# Designing a minibinder around a phenylalanine on H protein

A phenylalanine sits on a strand of the bacterial glycine cleavage system H protein, with valines and acidic side chains nearby. That patch was the target of a 91-residue minibinder. All structures and effects described here were predicted, and none was measured.

Target: MSVPTDLLYSKDHEWVKKEADGKVRIGITEFAQKELGDIVFVELPEVGAELSAGDSFGSVESVKTVSELYAPVNGVVSEINDELEDSPEFVNESPYEKAWMIELESVDESAFEQLLDAAAYEKLIG

Starting binder: RSEARRLFLAAARRLAGKGAEIVARRKESDFFESPNVRAYLFRRGRRIIWLARDRRNVYLFRSDDGELRPENAVRVRSEEEAERVLDELLR

The two are predicted to dock like this:
Amino acid sequence: MSVPTDLLYSKDHEWVKKEADGKVRIGITEFAQKELGDIVFVELPEVGAELSAGDSFGSVESVKTVSELYAPVNGVVSEINDELEDSPEFVNESPYEKAWMIELESVDESAFEQLLDAAAYEKLIG
Amino acid sequence: RSEARRLFLAAARRLAGKGAEIVARRKESDFFESPNVRAYLFRRGRRIIWLARDRRNVYLFRSDDGELRPENAVRVRSEEEAERVLDELLR
């Protein structure tokens, strides 16, 4: 199972991609979507929502279960992926590209110290 | 919205509980004169069933050939009705 080396990860199977201008994008990993199965609904927060690390920011629902989505870092939601309402299958098909979920701004740089790099995440799911 | 979502999930879980799996998905923009229909093809052995929804409604279809045909749709309005229809379609 290939884990992208340019991302950071939470223990709850969210990935974090650092973007230009101090923003981050967040989604769930390939491992997580495999464990959940076919995703049929995605719920995301509103733009402007303020999140602390560990807050629930939304949910993904499969035919088997509902899974909460947890913010891996603090920040303010600056953008959401509107396509996931119409195309929740992107979570299964393209978790690291098409299925980014939220973008956060105003992220405290120290928050990245609590995240796992790819090697540490690979050991966690291993 | 939440009623249709809840009912859709209940029907999907019943299909999964009987061993059915999603094998195809379709997006239809003008099905039933309703925009944004999402349909999911479930298979259990030789049985092929479409489970579909729009923003307000949930539908179940038998399909002998895997084609999505609106004239075969049964609108279900409750979990009890979905259960009865699924029992017939899986017979």

A script chose substitutions in the binder. Each mutant was built from and compared with the reference, the best design up to that point.

## The first helix and the sheet

F8G/R13Y/A16E/F42Y came first. The binder's F8 had rested on the target's V40 and F41, while the other replaced residues only grazed the area around its V63. The combination was computed to be strongly unfavorable, and no reliable complex emerged. Losing the F8 ring plausibly mattered, though it was not tested alone.

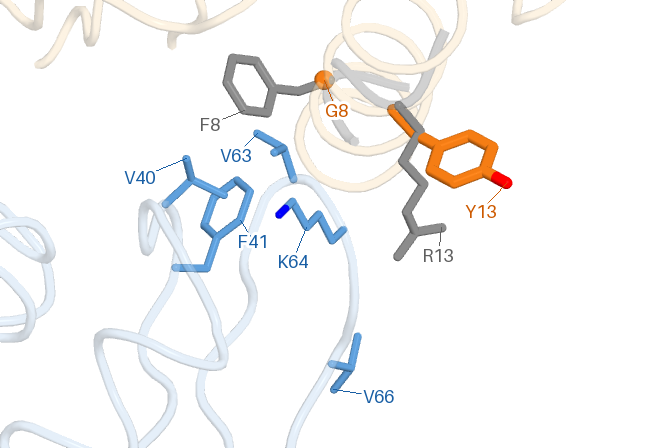
R13Y and F8G overlaid on the earlier pose near target V40, F41 and V63, with old side chains gray, new ones orange and target residues blue. These views use one predicted model apiece and draw its polar contacts as dashes; the text counts only contacts that most of the models share.

K27E/R53V replaced a lysine that hydrogen-bonded to the target's S87 and paired with its E89, along with an arginine lying against its F41. The pair was predicted to diminish binding. The pose became uncertain, perhaps because a glutamate would repel E89.

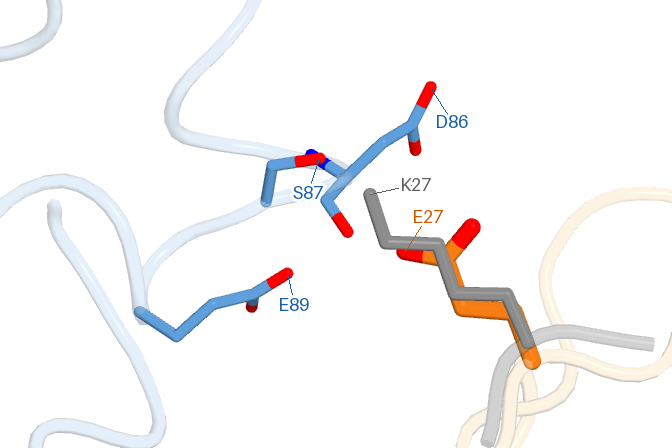
K27E beside target D86, S87 and E89.

N36H changed a loop residue with no consistent target contact. Predicted binding was essentially unchanged, and the reference stayed. The histidine found no steady partner either, while the binder's A12 lost its contact with target V63.

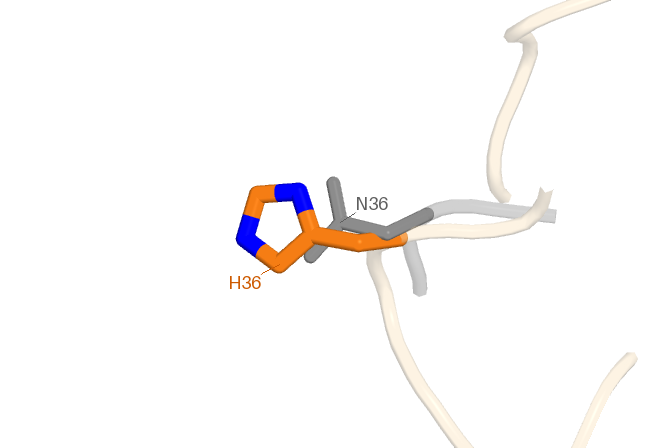
N36H, with no target residue close enough to draw.

Y40M altered the tyrosine on the binder's second strand that leaned on the target's V40. This was computed to be highly unfavorable, leaving no trustworthy pose. A flexible methionine may be a poor substitute for a broad, rigid ring.

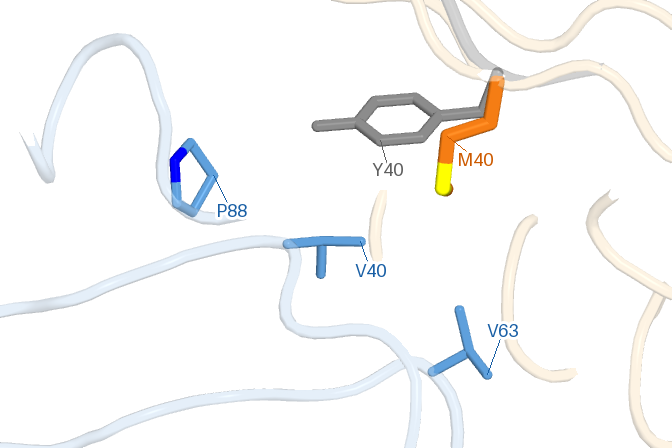
Y40M overlaid on the earlier pose near target V40, V63 and P88.

R13V exchanged a helix arginine that merely brushed the target's V63, K64 and V66. The model predicted diminished binding and could not place the binder reliably. Such faint contacts hardly explain this, although valine's low helix propensity might.

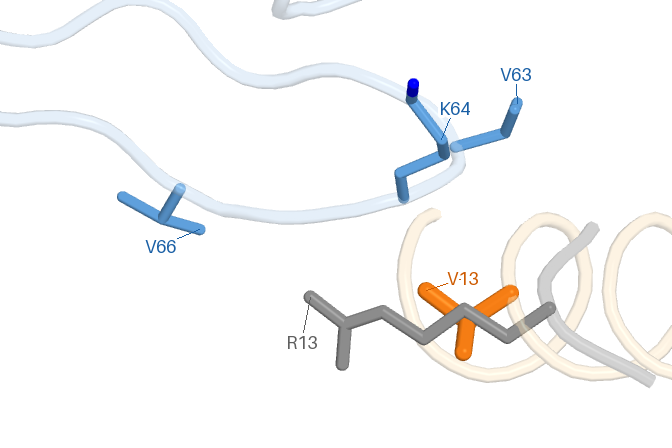
R13V near target V63, K64 and V66.

R5G/L9Y changed two residues touching the target's F41, of which R5 also formed salt bridges with its E43 and E61. Together they were computed to be unfavorable, and the binding mode was unresolved. Either the missing charge or the bulkier side chain at position 9 could have been responsible.

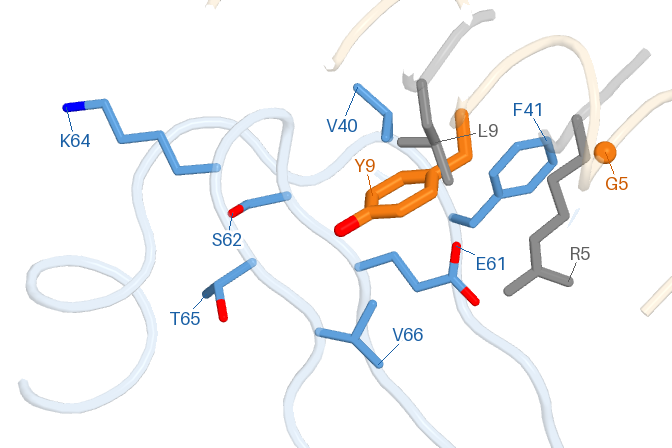
L9Y and R5G near target V40, F41 and E61.

A12R swapped out the small alanine that sat against the target's V63. Predicted binding diminished sharply, with no dependable pose. A long, charged side chain probably could not fit where the helix approached the target so closely.

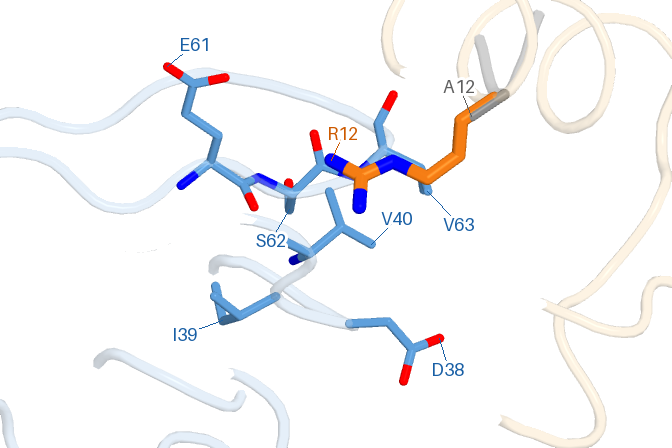
A12R overlaid on the earlier pose near target V40, S62 and V63.

## Charged contacts around the hydrophobic patch

R5P/I22M/R25I/F42H involved the arginine paired with the target's E43 and E61, and another paired with its D38 and E89. The binder's I22 had also touched D38, and its F42 had skimmed target V63. The set was computed to be very unfavorable and gave no credible complex. Lost charges and a proline in the helix were both suspects.

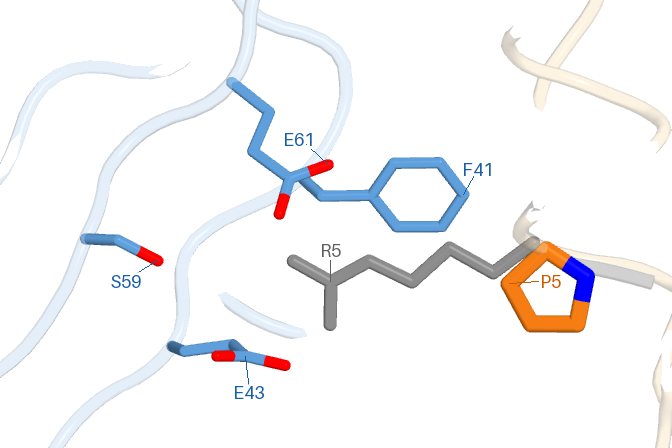
R5P overlaid on the earlier pose near target F41, E43 and E61.

In R5Y/L9I/R38N/Y40F, the binder's R5 and L9 had met target F41, its R38 had bonded to target D86, and its Y40 had covered target V40. This mutant was predicted to diminish binding, and its placement was unclear. Neither replacement for the arginines could form salt bridges, which offers one explanation.

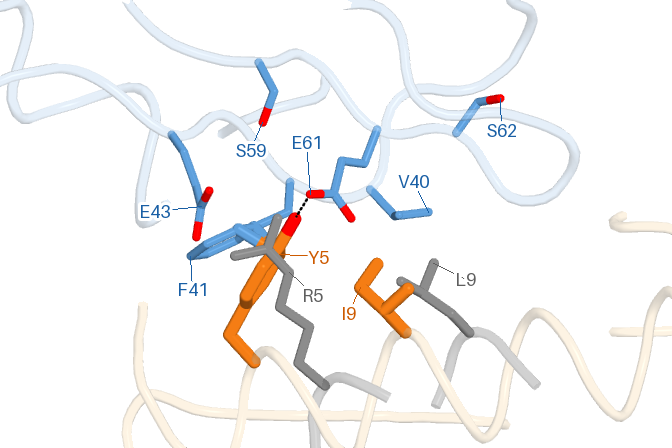
R5Y and L9I near target V40, F41, E43 and E61.

R5K/A12G changed the arginine that reached the target's F41, E43 and E61, and the alanine against its V63. The pair was computed to be favorable and became the reference. K5 kept the salt bridges and the F41 contact, while G12 only grazed V63. Smaller side chains may have let the helix settle more comfortably, but neither substitution could be credited separately.

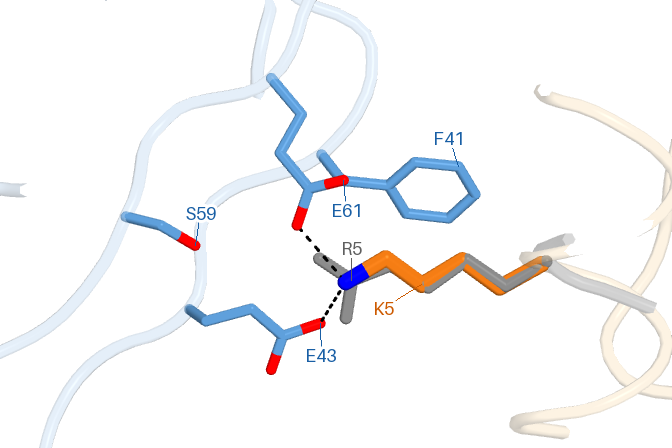
R5K beside target F41, E43 and E61.

## Facing the target's loop and strand

G12L/A16Y replaced that glycine, in light contact with target V63, and an alanine now touching target K64. It was predicted to diminish binding greatly. L12 reached the target's V40 and V63, and Y16 its V63 and K64, but the binder's K27, F42 and R53 gave up contacts. The added bulk seemed to have shifted the rest of the interface.

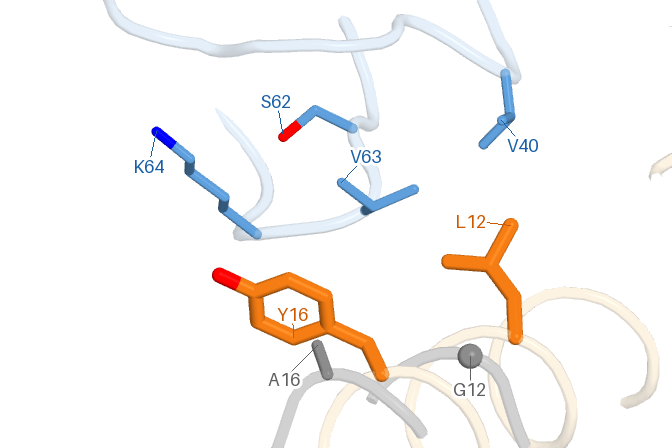
A16Y and G12L near target V40, V63 and K64.

R53V, now on its own, replaced the arginine that lay on target F41 and hydrogen-bonded to the backbone of target V40. It was predicted to boost binding and was carried forward. The valine made no steady target contact, but the binder's R38 took over the V40 backbone, letting go of the backbone of target D86. The binder's N36 met D86, and its R25 reached target E93 while leaving the I39 backbone. Removing one arginine may have freed room for another. The result also cast suspicion on K27E in the earlier pairing, though the reference had since changed.

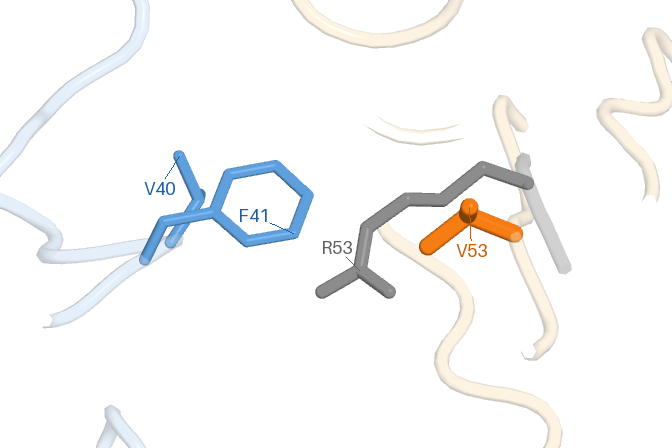
R53V beside target V40 and F41.

G12D/R13K altered two helix residues that only just reached the target's V63. The computed effect was strongly unfavorable, with no convincing pose. Aspartate may have been too large and too polar for a tight spot beside a valine.

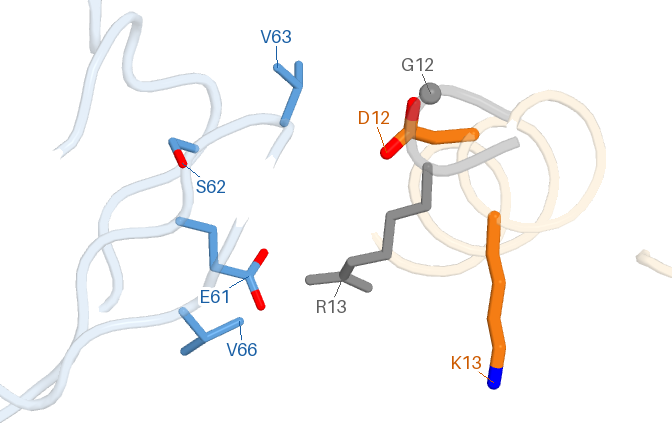
G12D and R13K near target E61, S62, V63 and V66.

## The acidic patches on either side

K5Q/K27E replaced the lysine paired with target E43 and E61, and the one bonded to target S87 and E89. Binding was predicted to diminish substantially. Q5 kept only the F41 contact, and E27 put a negative charge close to E89. The binder's R1 picked up F41, E43 and E61, but its F8, A16 and I22 lost contacts, suggesting that the binder had shifted.

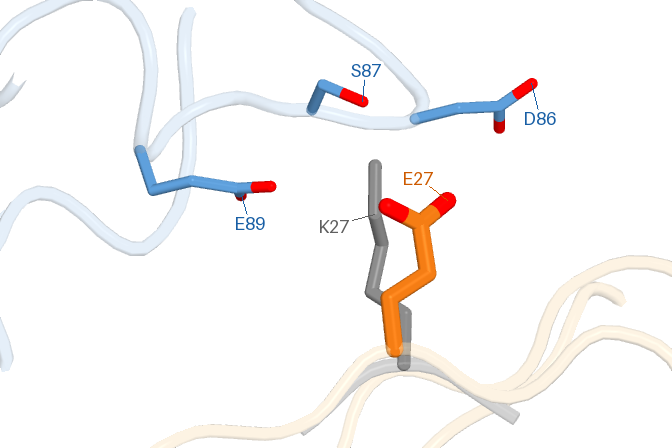
K27E near target D86, S87 and E89.

N36H/R44N/I48G/L90E changed the asparagine now resting on target D86, plus three residues without steady target contacts. The combination was computed to be favorable, and all four substitutions entered the reference. H36 hydrogen-bonded to D86, the binder's K27 reached that residue's backbone, and its R38 touched D86 and bonded to the backbone of target E85. This closer network was a plausible cause. However, N36H alone had been neutral in the starting design, and the other substitutions may have contributed.

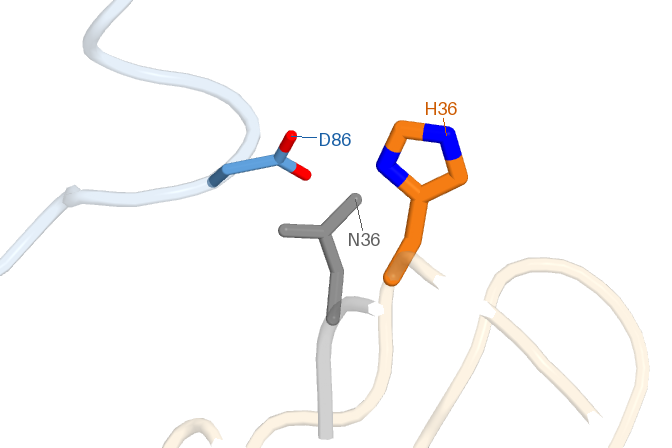
N36H beside target D86.

K5R/E21V changed the lysine contacting target F41, E43 and E61, and a glutamate that brushed target K64. The prediction was for diminished binding. R5 preserved the lysine's contacts, V21 had no steady partner, and the binder's R38 lost the target's E85 backbone. These small differences did not reveal which substitution was responsible.

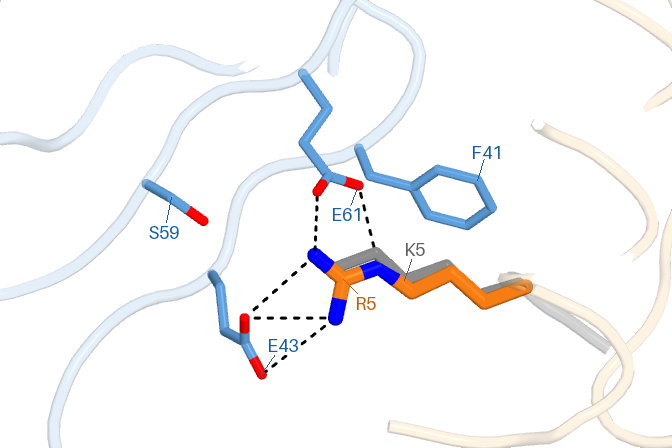
K5R beside target F41, E43 and E61.

K5Q by itself tested the same lysine, with its salt bridges to target E43 and E61. It was computed to be strongly unfavorable. Glutamine still touched target F41 but lost the salt bridges, and the binder's R38 slipped from target E85 and D86. A new link from the binder's R1 to E61 did not compensate, suggesting that the charge was needed at position 5 itself.

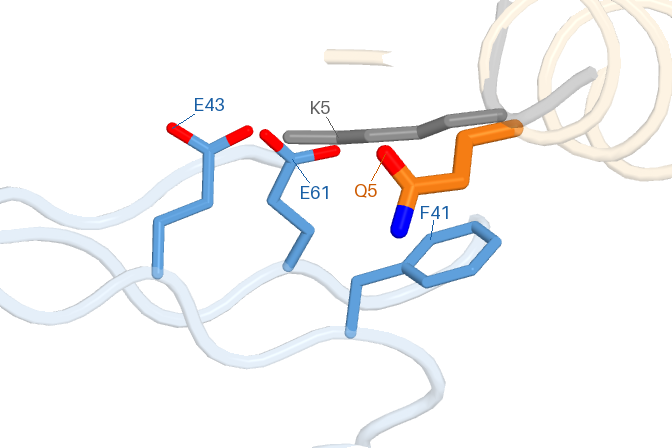
K5Q beside target F41, E43 and E61.

E21T/K27E/Y40F/F42Q replaced residues that had met the target at K64, at D86, S87 and E89, at V40, and at V63, respectively. Predicted binding diminished steeply, and no secure pose was found. Repulsion from E89 was again possible, but so was poorer coverage of the target's valines.

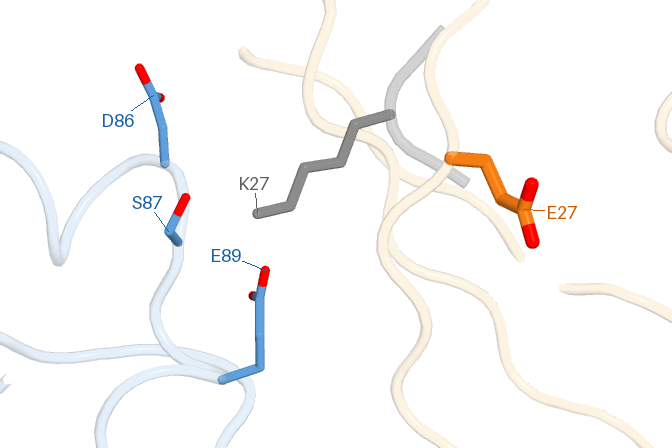
K27E in the vicinity of target D86, S87 and E89.

R25M changed the arginine that paired with target D38 and lay against target E89. Its computed effect was neutral, so the reference was kept. Methionine held the E89 contact without the salt bridge, and the binder's R38 stopped resting on target D86. The charge at position 25 appeared dispensable in this design.

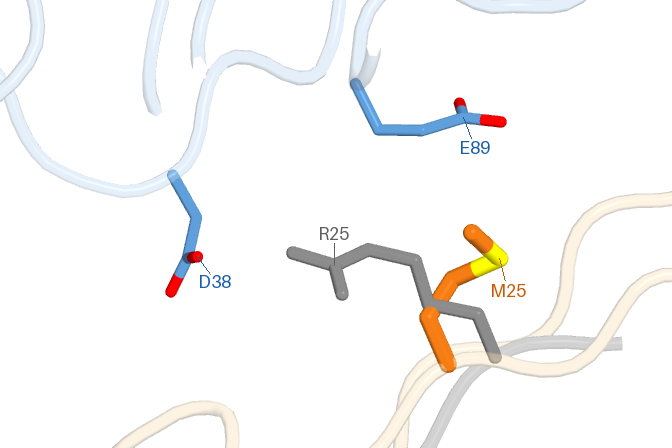
R25M beside target D38 and E89.

## What the target asks of a binder

The best design carried R5K/A12G/N36H/R44N/I48G/R53V/L90E. It was predicted to bind much better than the start, with a confidently modelled interface.

Final binder: RSEAKRLFLAAGRRLAGKGAEIVARRKESDFFESPHVRAYLFRNGRRGIWLAVDRRNVYLFRSDDGELRPENAVRVRSEEEAERVLDELER

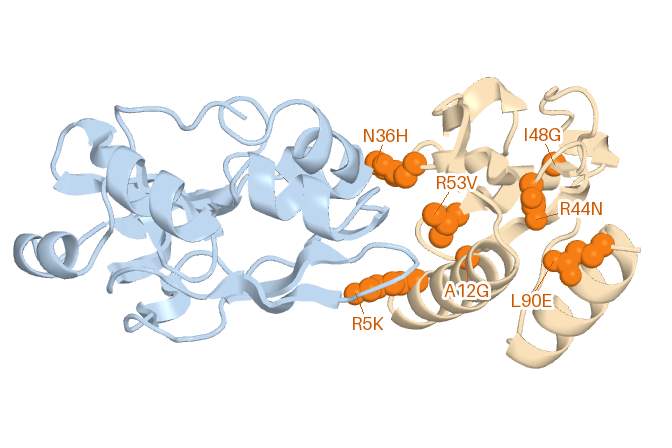
The final complex, with the target pale blue, the binder pale orange and side chains that differ from the start as orange spheres.

The predictions favored a hydrophobic center bordered by positive charges. The binder's F8 and L9 covered target F41, its F8 and Y40 covered target V40, and its F42 met target V63. Of these, only Y40 was changed alone, and methionine served poorly in place of its ring.

The clearest case for a positive charge was binder position 5, facing target E43 and E61. Across the site, the binder's K27, H36, R38 and R55 supplied hydrogen bonds and salt bridges to the target's E85–E89 stretch. Yet not every arginine was needed: position 25 tolerated methionine, and position 53 did better with valine once R5K/A12G was in place.

The predictions also favored glycine or alanine at binder position 12, close to target V63. They argued against bulk there, valine at position 13 and a neutral residue at position 5. Glutamate at position 27 looked worth avoiding too, although it was only ever tried alongside other substitutions.